Designing an antibody Fv against CsgE

The target is the curli production assembly/transport component CsgE from Caballeronia.

Target sequence: MENSFVHKGFTVSMNAVRNDADPERVRFDVTVAIEDISTGQFLLNETRPAEAQDKEQMTAERALNLSAREARNLIDGGHTA

Starting Fv, with the heavy and light chains each numbered sequentially: VH: QVQLVQSGAEVKKPGSSVKVSCKASGGIFSIYTISWVRQAPGQGLEWMGWISSGFGVTNYAQKFQGRVIITADESSNTAYMELNSLKSEDTAVYYCAKAETDYDDDDDGEAGEVTHIWGQGTMVTVSS VL: DIVLTQTPLSLPVSLGDQASISCRSSQSLYDDYFGDVLHWYLQKPGQSPKLLIYKASNRASGVPDRFSGSGSGTDFTLKISRVEAEDLGVYFCSQGMLYQPRTFGAGTKLELK

Here is the predicted structure of the unmutated complex.
Amino acid sequence: MENSFVHKGFTVSMNAVRNDADPERVRFDVTVAIEDISTGQFLLNETRPAEAQDKEQMTAERALNLSAREARNLIDGGHTA
Amino acid sequence: QVQLVQSGAEVKKPGSSVKVSCKASGGIFSIYTISWVRQAPGQGLEWMGWISSGFGVTNYAQKFQGRVIITADESSNTAYMELNSLKSEDTAVYYCAKAETDYDDDDDGEAGEVTHIWGQGTMVTVSS
Amino acid sequence: DIVLTQTPLSLPVSLGDQASISCRSSQSLYDDYFGDVLHWYLQKPGQSPKLLIYKASNRASGVPDRFSGSGSGTDFTLKISRVEAEDLGVYFCSQGMLYQPRTFGAGTKLELK
Repeated sequence: MENSFVHKGFTVSMNAVRNDADPERVRFDVTVAIEDISTGQFLLNETRPAEAQDKEQMTAERALNLSAREARNLIDGGHTA
Repeated sequence: QVQLVQSGAEVKKPGSSVKVSCKASGGIFSIYTISWVRQAPGQGLEWMGWISSGFGVTNYAQKFQGRVIITADESSNTAYMELNSLKSEDTAVYYCAKAETDYDDDDDGEAGEVTHIWGQGTMVTVSS
Repeated sequence: DIVLTQTPLSLPVSLGDQASISCRSSQSLYDDYFGDVLHWYLQKPGQSPKLLIYKASNRASGVPDRFSGSGSGTDFTLKISRVEAEDLGVYFCSQGMLYQPRTFGAGTKLELK
């Protein structure tokens, strides 16, 4: 499942792929790329796991929604932290 | 209500290292940007660096590059700052501070409320 | 690094006075998407700093109406319309420009005459 959007001068591109390596936990690997439109510099371009802390089953939509909030706050943190 | 609780005061010898913890209560830790700022006795504030807690992306002040390591552990909702090769000039109160922006479901250009919360501070004393 | 110069460094007042604190930046703090990334903090004796104003003019949650921030670009002002005892302490400005190390002003001590 893929999603992309522009946030405050950055292109955020995300892709969630199901990871079945642990049969006891539903996980997704989320690739997140955050690119400064004006400079072409990447704040982030990596893949990491996304899983629910509250034992609810992780879904691709939940993984993308969480990663989107994390991406917006990484971008905003450069201006408010 | 989110709070940041830091580890207790430490007394260290020159040349040693210190690792200060910063535990977040409440909220979604992975969206926090955690800054580390220190304040020497009777002096102003000095920024050391920050981390995106979810991604682990760090940015360090040039002065501390090579001596500071900032990490985050999502499983414990805790950020850490480790300062190596301590000198007497490193005697200070060390603060963690978190920032987040609260967005509506519609993220297109809309400014959210900014929340900044500081931990209580950790005194680190470096003396022989 | 971006230098923030606060004036005055000490501001003696009587309760009920208006107080005004200036923060001047060595370069513009304006961002096309975030506006002016200049923030104000209050640090009371023995306490950690607390956010008062973010992005030049926005009051943080729970901050009384008597606090206001203004300015843009390089020149910023914090005003307290009627000083109360709980307002005493050290006021810091800080900047959050992207790709810049965070910096703080030296502080302004608001104290009783």

All structures and binding changes here come from computation, and none from the lab.

The first variant combines heavy Gly54Glu, light Tyr33Asp and light Gly96Leu. Heavy Gly54 hydrogen-bonds through its backbone to target Arg48, light Tyr33 rests against target Lys8 and Gly9, and light Gly96 grazes target residues 78 to 80. The model reports greatly impaired binding, so the starting design stays. No reliable complex emerges. Crowding at the former glycines or loss of the ring could each be responsible.

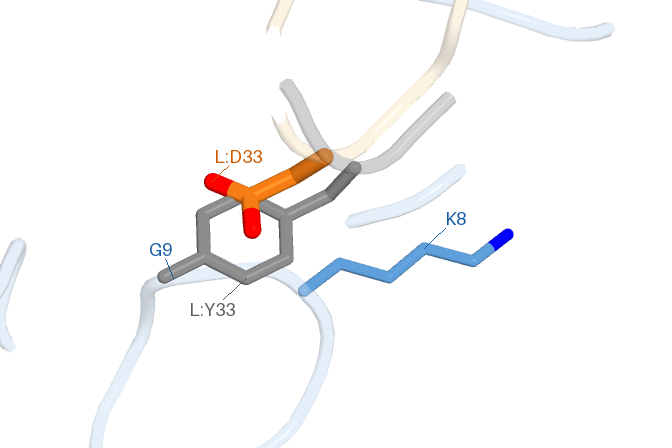
Light Tyr33Asp beside target Lys8 and Gly9, with the old side chain gray, the new one orange and target residues blue. Here and below, any dashes link polar atoms that lie close in one sampled model; a bond that most other predictions lack is treated as absent in the text.

Heavy Thr101Val replaces a CDR-H3 residue that touches and hydrogen-bonds to target Asp76, while its backbone bonds to target Asn73. Introducing it decreases predicted affinity, and it is dropped. Valine only brushes target Asp76 and Thr80, and both bonds disappear. It resembles threonine in shape, so the missing hydroxyl is the likely cause.

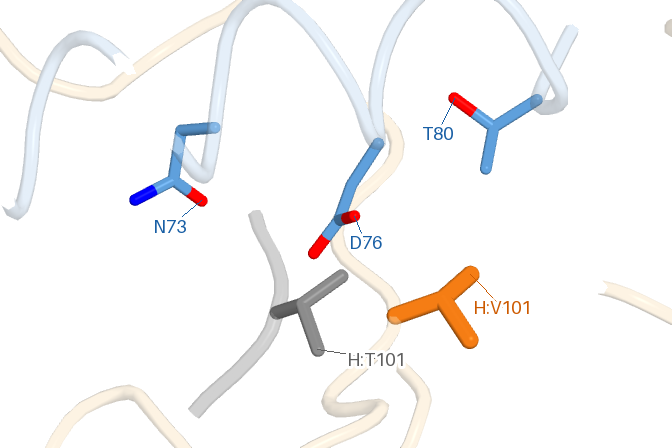
Heavy Thr101Val with target Asn73, Asp76 and Thr80.

Heavy His116Gln changes a residue lying against target Ala81. It is predicted to impair binding and is not kept. Glutamine still reaches Ala81, and light Lys55 is no longer close to the like charge of target Lys8, so the contacts do not explain the decline.

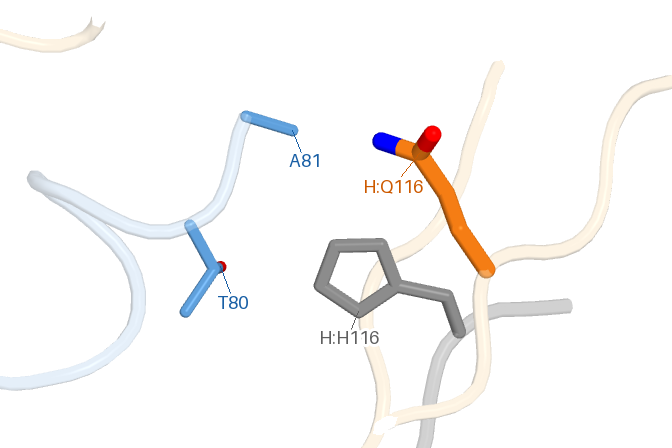
Heavy His116Gln with target Thr80 and Ala81.

Heavy Ser35Phe, Glu100Asn and Glu110Trp come together. Ser35 has no stable contact, while Glu100 and Glu110 skim target Asn73 and Lys8 respectively. In silico, affinity is on par with the best design so far, which remains in place. Phe35 reaches target Ala81, the Asn100 backbone bonds to target Thr80, and Trp110 finds no lasting partner. Heavy Asp102 gains a salt bridge to target Lys8 but also approaches target Asp76, so gains and costs may cancel.

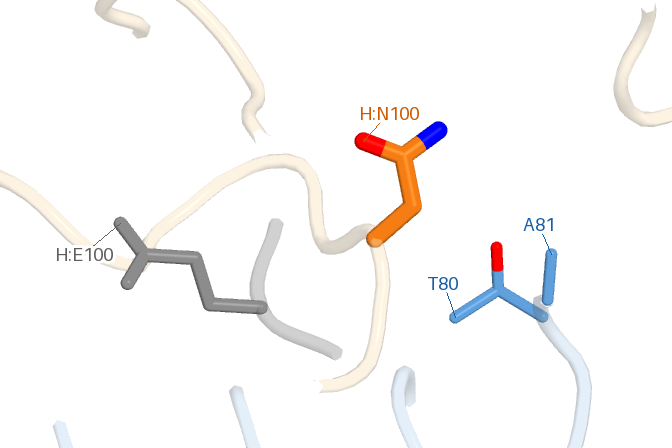
Heavy Glu100Asn with target Thr80 and Ala81, the old binder overlaid on the new pose.

The next variant carries heavy Thr33Ser, light Tyr33Val and light Tyr99Leu. Heavy Thr33 bonds to the backbone of target Asn73 and touches target Gly77. Light Tyr33 covers target Lys8 and Gly9, and light Tyr99 bonds to target Asp36 and touches target Gln41. The combination is predicted to reduce affinity sharply and is discarded. The model cannot place it with confidence. All three side chains shrink, which may remove too much contact surface.

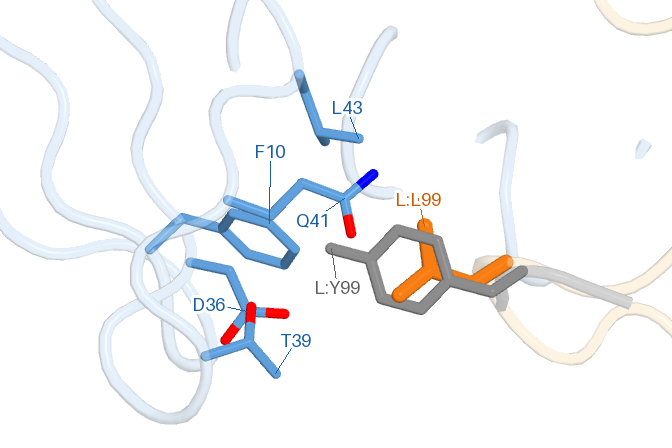
Light Tyr99Leu overlaid on the earlier design's pose, near target Phe10, Asp36 and Gln41.

Heavy Thr33Ser returns with light Tyr33Gly and light Leu98Phe. Besides the positions facing target Asn73 and Lys8, this alters a leucine nestled against target Phe10, Gly78 and His79. The model indicates far weaker binding, and nothing is retained. Placement is again uncertain. Every variant so far that removes light Tyr33 has fared badly, though always with other replacements present.

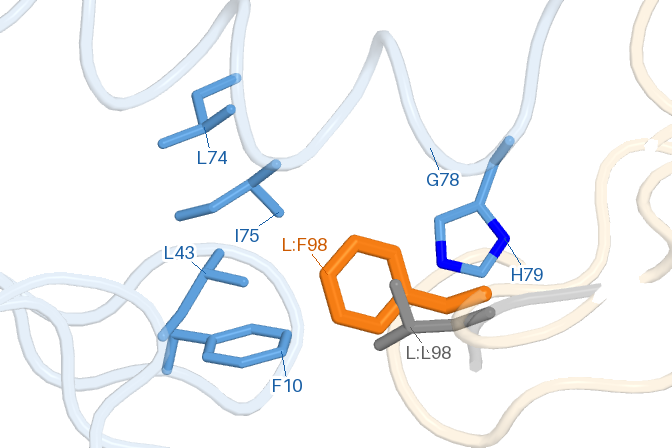
Light Leu98Phe with target Phe10, Gly78 and His79.

Heavy Val57Leu enlarges a CDR-H2 residue in faint contact with target Leu44 and Glu46. Introducing it greatly decreases predicted affinity, so valine stays. There is no trustworthy structure to inspect, and valine's sparse contacts do not explain the size of the loss. Its compact, beta-branched side chain may support the loop's shape.

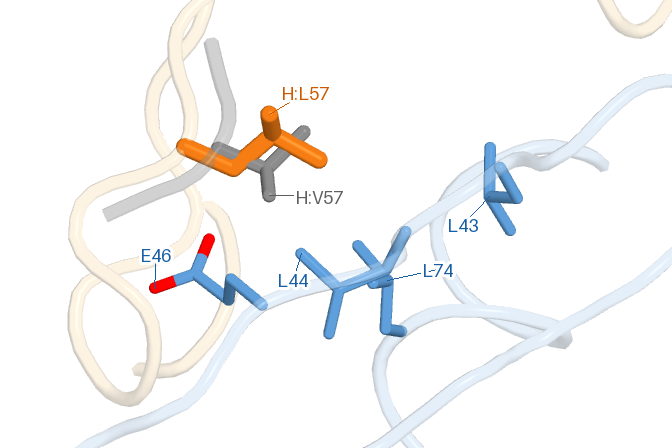
Heavy Val57Leu with target Leu44, Glu46 and Leu74.

Light Tyr33Trp puts a larger ring in place of the one against target Lys8 and Gly9. It impairs modelled binding and is set aside. The binding arrangement becomes uncertain here too. This replacement stands alone, so it suggests that aromatic character is not enough and that tyrosine's size or hydroxyl matters.

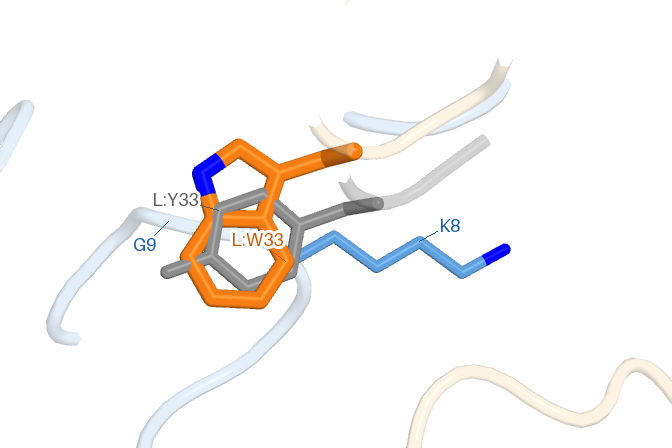
Light Tyr33Trp with target Lys8 and Gly9.

Heavy Val114Glu puts an acid where valine rests on target Thr80. In silico, affinity improves, and this variant becomes the best design so far. Glutamate itself hardly meets Thr80, but heavy Ser35 gains a hydrogen bond to the backbone of target Ala81, and light Arg102 gains bonds to the backbone of target Gly77 and Thr80. The benefit may be indirect, with the target's C-terminal tail settling better between the chains.

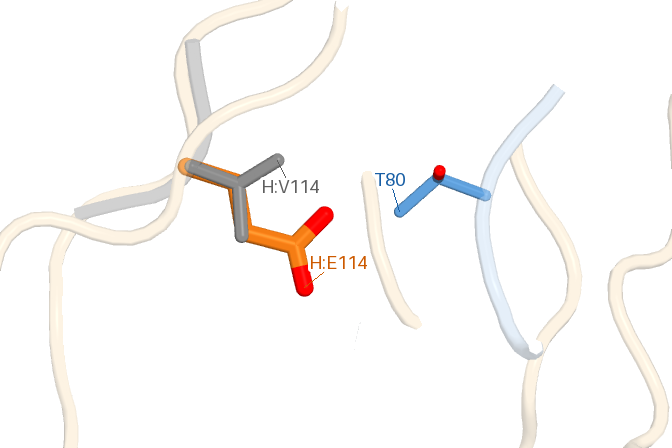
Heavy Val114Glu with target Thr80.

Heavy Thr33Ile, heavy Thr101Val and light Arg102Val all remove polar groups. The threonines bond to target Asn73 and, for Thr101, Asp76, while the arginine bonds to the backbone of the target's tail. Together they are predicted to preserve affinity, and the best design so far is unchanged. Heavy Ile33 lies against target Asn73, Leu74 and Gly77, heavy Val101 keeps the backbone bond to Asn73, and light Val102 touches only target Ala81. Added nonpolar contact may offset the lost hydrogen bonds.

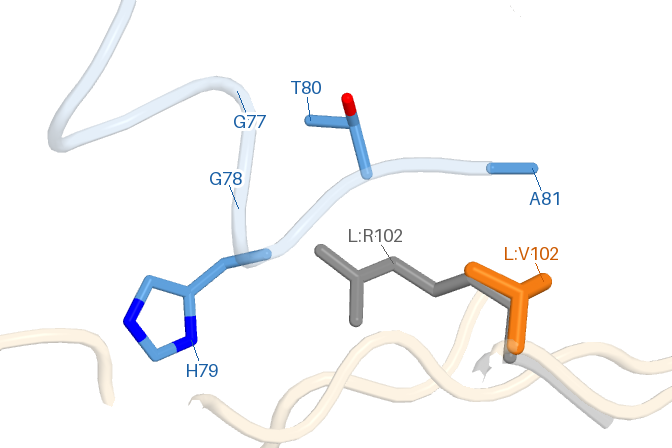
Light Arg102Val with target Gly77, Gly78, Thr80 and Ala81.

Heavy Ser30Gly, Phe55Tyr and Thr101Pro follow. Ser30 bonds to target Glu70, Thr101 bonds to target Asn73 and Asp76, and Phe55 sits among target Val32, Leu44, Arg48, Glu70, Ala71 and Leu74. The model reports impaired binding, and the set is dropped. Gly30 loses its contact, and Pro101, with neither hydroxyl nor backbone NH, merely touches Asp76. Tyr55 bonds to the backbone of target Ser67 but leaves Val32 and Ala71, suggesting a shallower fit. Any of these could contribute.

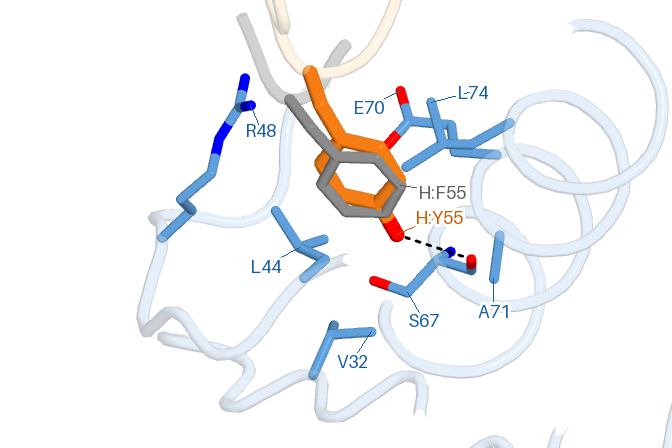
Heavy Phe55Tyr with target Val32, Leu44, Ser67, Ala71 and Leu74.

Another variant joins heavy Tyr103His, light Ser94Thr and light Tyr99Ile. Heavy Tyr103 bonds to target His7, Lys8 and Asp76 and leans on target Arg72. Light Ser94 has no regular partner, while light Tyr99 meets target Asp36, Gln41 and Leu43. Introducing these lowers predicted affinity steeply, and none is kept. No dependable pose results. The shorter histidine may fail to span heavy Tyr103's polar partners, but its effect is not isolated.

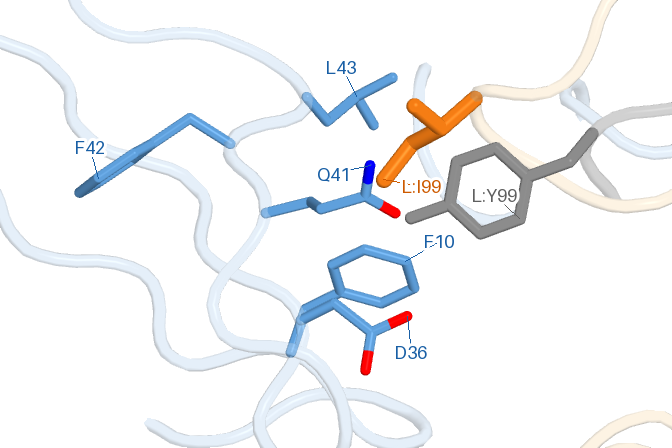
Light Tyr99Ile with target Asp36, Gln41 and Leu43.

Heavy Phe55His, heavy Ala99Gly and light Phe34His are tested together. Heavy Phe55 fills the patch around target Val32 and Leu74, heavy Ala99 touches target Thr80, and light Phe34 contacts target Lys8, Ile75, Asp76 and His79. The variant is expected to bind much more weakly and is not adopted. Heavy His55 retains only Leu44 and Glu70, light His34 only Lys8 and His79, and heavy Gly99 scarcely reaches Thr80. Smaller, more polar rings probably suit these partly hydrophobic sites poorly.

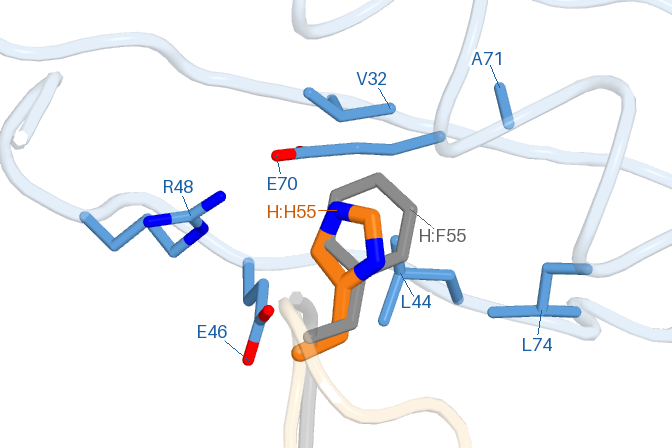
Heavy Phe55His with target Val32, Leu44, Glu70, Ala71 and Leu74.

Heavy Ser52Leu, light Phe34Arg and light Met97Ser come next. Heavy Ser52 grazes target Leu74, light Phe34 lies between target Lys8 and His79, and light Met97 brushes target Gly78 and His79. In silico, affinity declines, so the best design so far stands. The binder adopts a different pose, with heavy Leu52 against Leu74 and light Ser97 out of stable contact. Light Arg34 bonds to target Asn73 and forms a salt bridge with target Asp76, which apparently does not make up for the original fit.

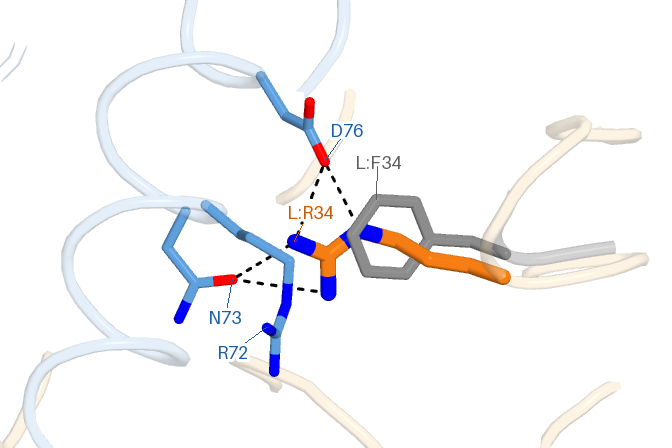
Light Phe34Arg with target Arg72, Asn73 and Asp76, the old binder overlaid on the new pose.

Heavy Thr101Val is tried alone again, now alongside heavy Glu114, where the threonine still bonds to target Asn73 and Asp76. It is predicted to reduce affinity and is left out. Valine touches Asp76 but makes neither bond, and heavy Thr33 also loses its bond to Asn73. The hydroxyl again appears useful, and its earlier loss at no net cost probably depended on the accompanying replacements.

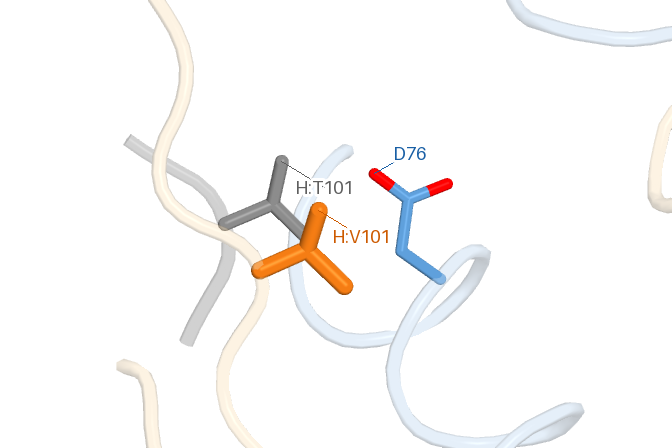
Heavy Thr101Val with target Asp76.

Heavy Glu114Asp shortens the acid that skims target Thr80. The model shows essentially unaltered binding, and glutamate stays. Aspartate is similarly peripheral, and the bond from heavy Ser35 to target Ala81 disappears. That bond therefore seems dispensable, and negative charge or polarity at heavy 114 may matter more than length.

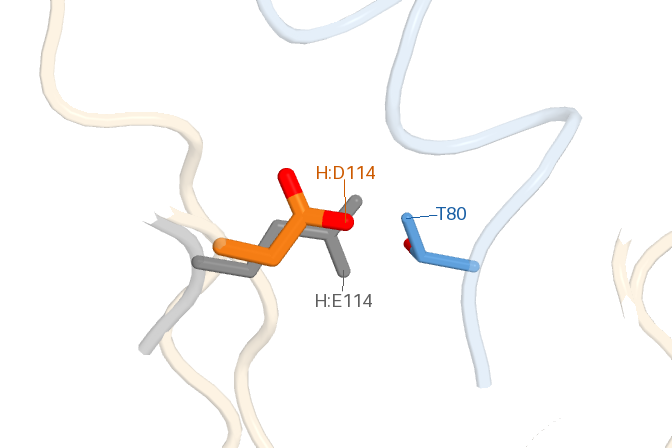
Heavy Glu114Asp with target Thr80.

Heavy Thr33Ile is combined with light Leu98Gly and light Tyr99Thr. Heavy Thr33 meets target Asn73 and Gly77, light Leu98 touches target Phe10, Gly78 and His79, and light Tyr99 meets target Asp36, Gln41 and Leu43. Introducing them increases predicted affinity, and all are carried forward. Heavy Ile33 rests on Asn73 and Gly77, and light Thr99 has no persistent contact. The backbone of light Gly98 now hydrogen-bonds to Gly78 and His79. Less bulk may let CDR-L3 approach the tail more closely, though no replacement can be credited alone.

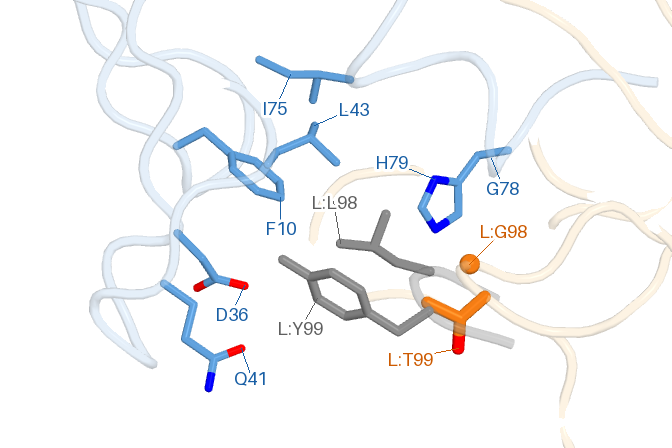
Light Leu98Gly and Tyr99Thr with target Phe10, Asp36, Gln41, Gly78 and His79.

This variant is the overall best, differing from the start by heavy Thr33Ile, heavy Val114Glu, light Leu98Gly and light Tyr99Thr. Its predicted binding is far better than the starting design's, with moderate confidence in the interface.

Final sequence: VH: QVQLVQSGAEVKKPGSSVKVSCKASGGIFSIYIISWVRQAPGQGLEWMGWISSGFGVTNYAQKFQGRVIITADESSNTAYMELNSLKSEDTAVYYCAKAETDYDDDDDGEAGEETHIWGQGTMVTVSS VL: DIVLTQTPLSLPVSLGDQASISCRSSQSLYDDYFGDVLHWYLQKPGQSPKLLIYKASNRASGVPDRFSGSGSGTDFTLKISRVEAEDLGVYFCSQGMGTQPRTFGAGTKLELK

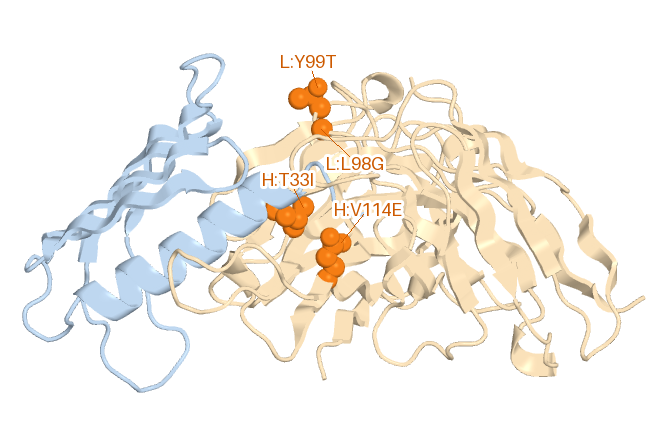
The final complex, with the target pale blue, the binder pale orange and side chains that differ from the start as orange spheres.

The predictions favor a binder that grips the target helix from Arg69 to Gly77 and the tail beyond it. Along the helix, that means phenylalanine at heavy 55 for the hydrophobic patch around target Leu74, and hydroxyls at heavy 30 for target Glu70 and at heavy 101 and 103 for target Asp76. Isoleucine fits at heavy 33, over target Asn73 and Gly77. Light Tyr33 and Phe34 supply rings beside target Lys8. Of these preferences, only heavy Thr101 and light Tyr33 are tested by single replacements.

Near the tail, the predictions favor an acid at heavy 114, histidine over glutamine at heavy 116, and small residues at light 98 and 99, with the CDR-L3 backbone and light Arg102 providing hydrogen bonds. They argue against leucine at heavy 57, replacing light Tyr33 or removing the heavy 101 hydroxyl on its own and, less directly, against more polar side chains in place of the interface phenylalanines.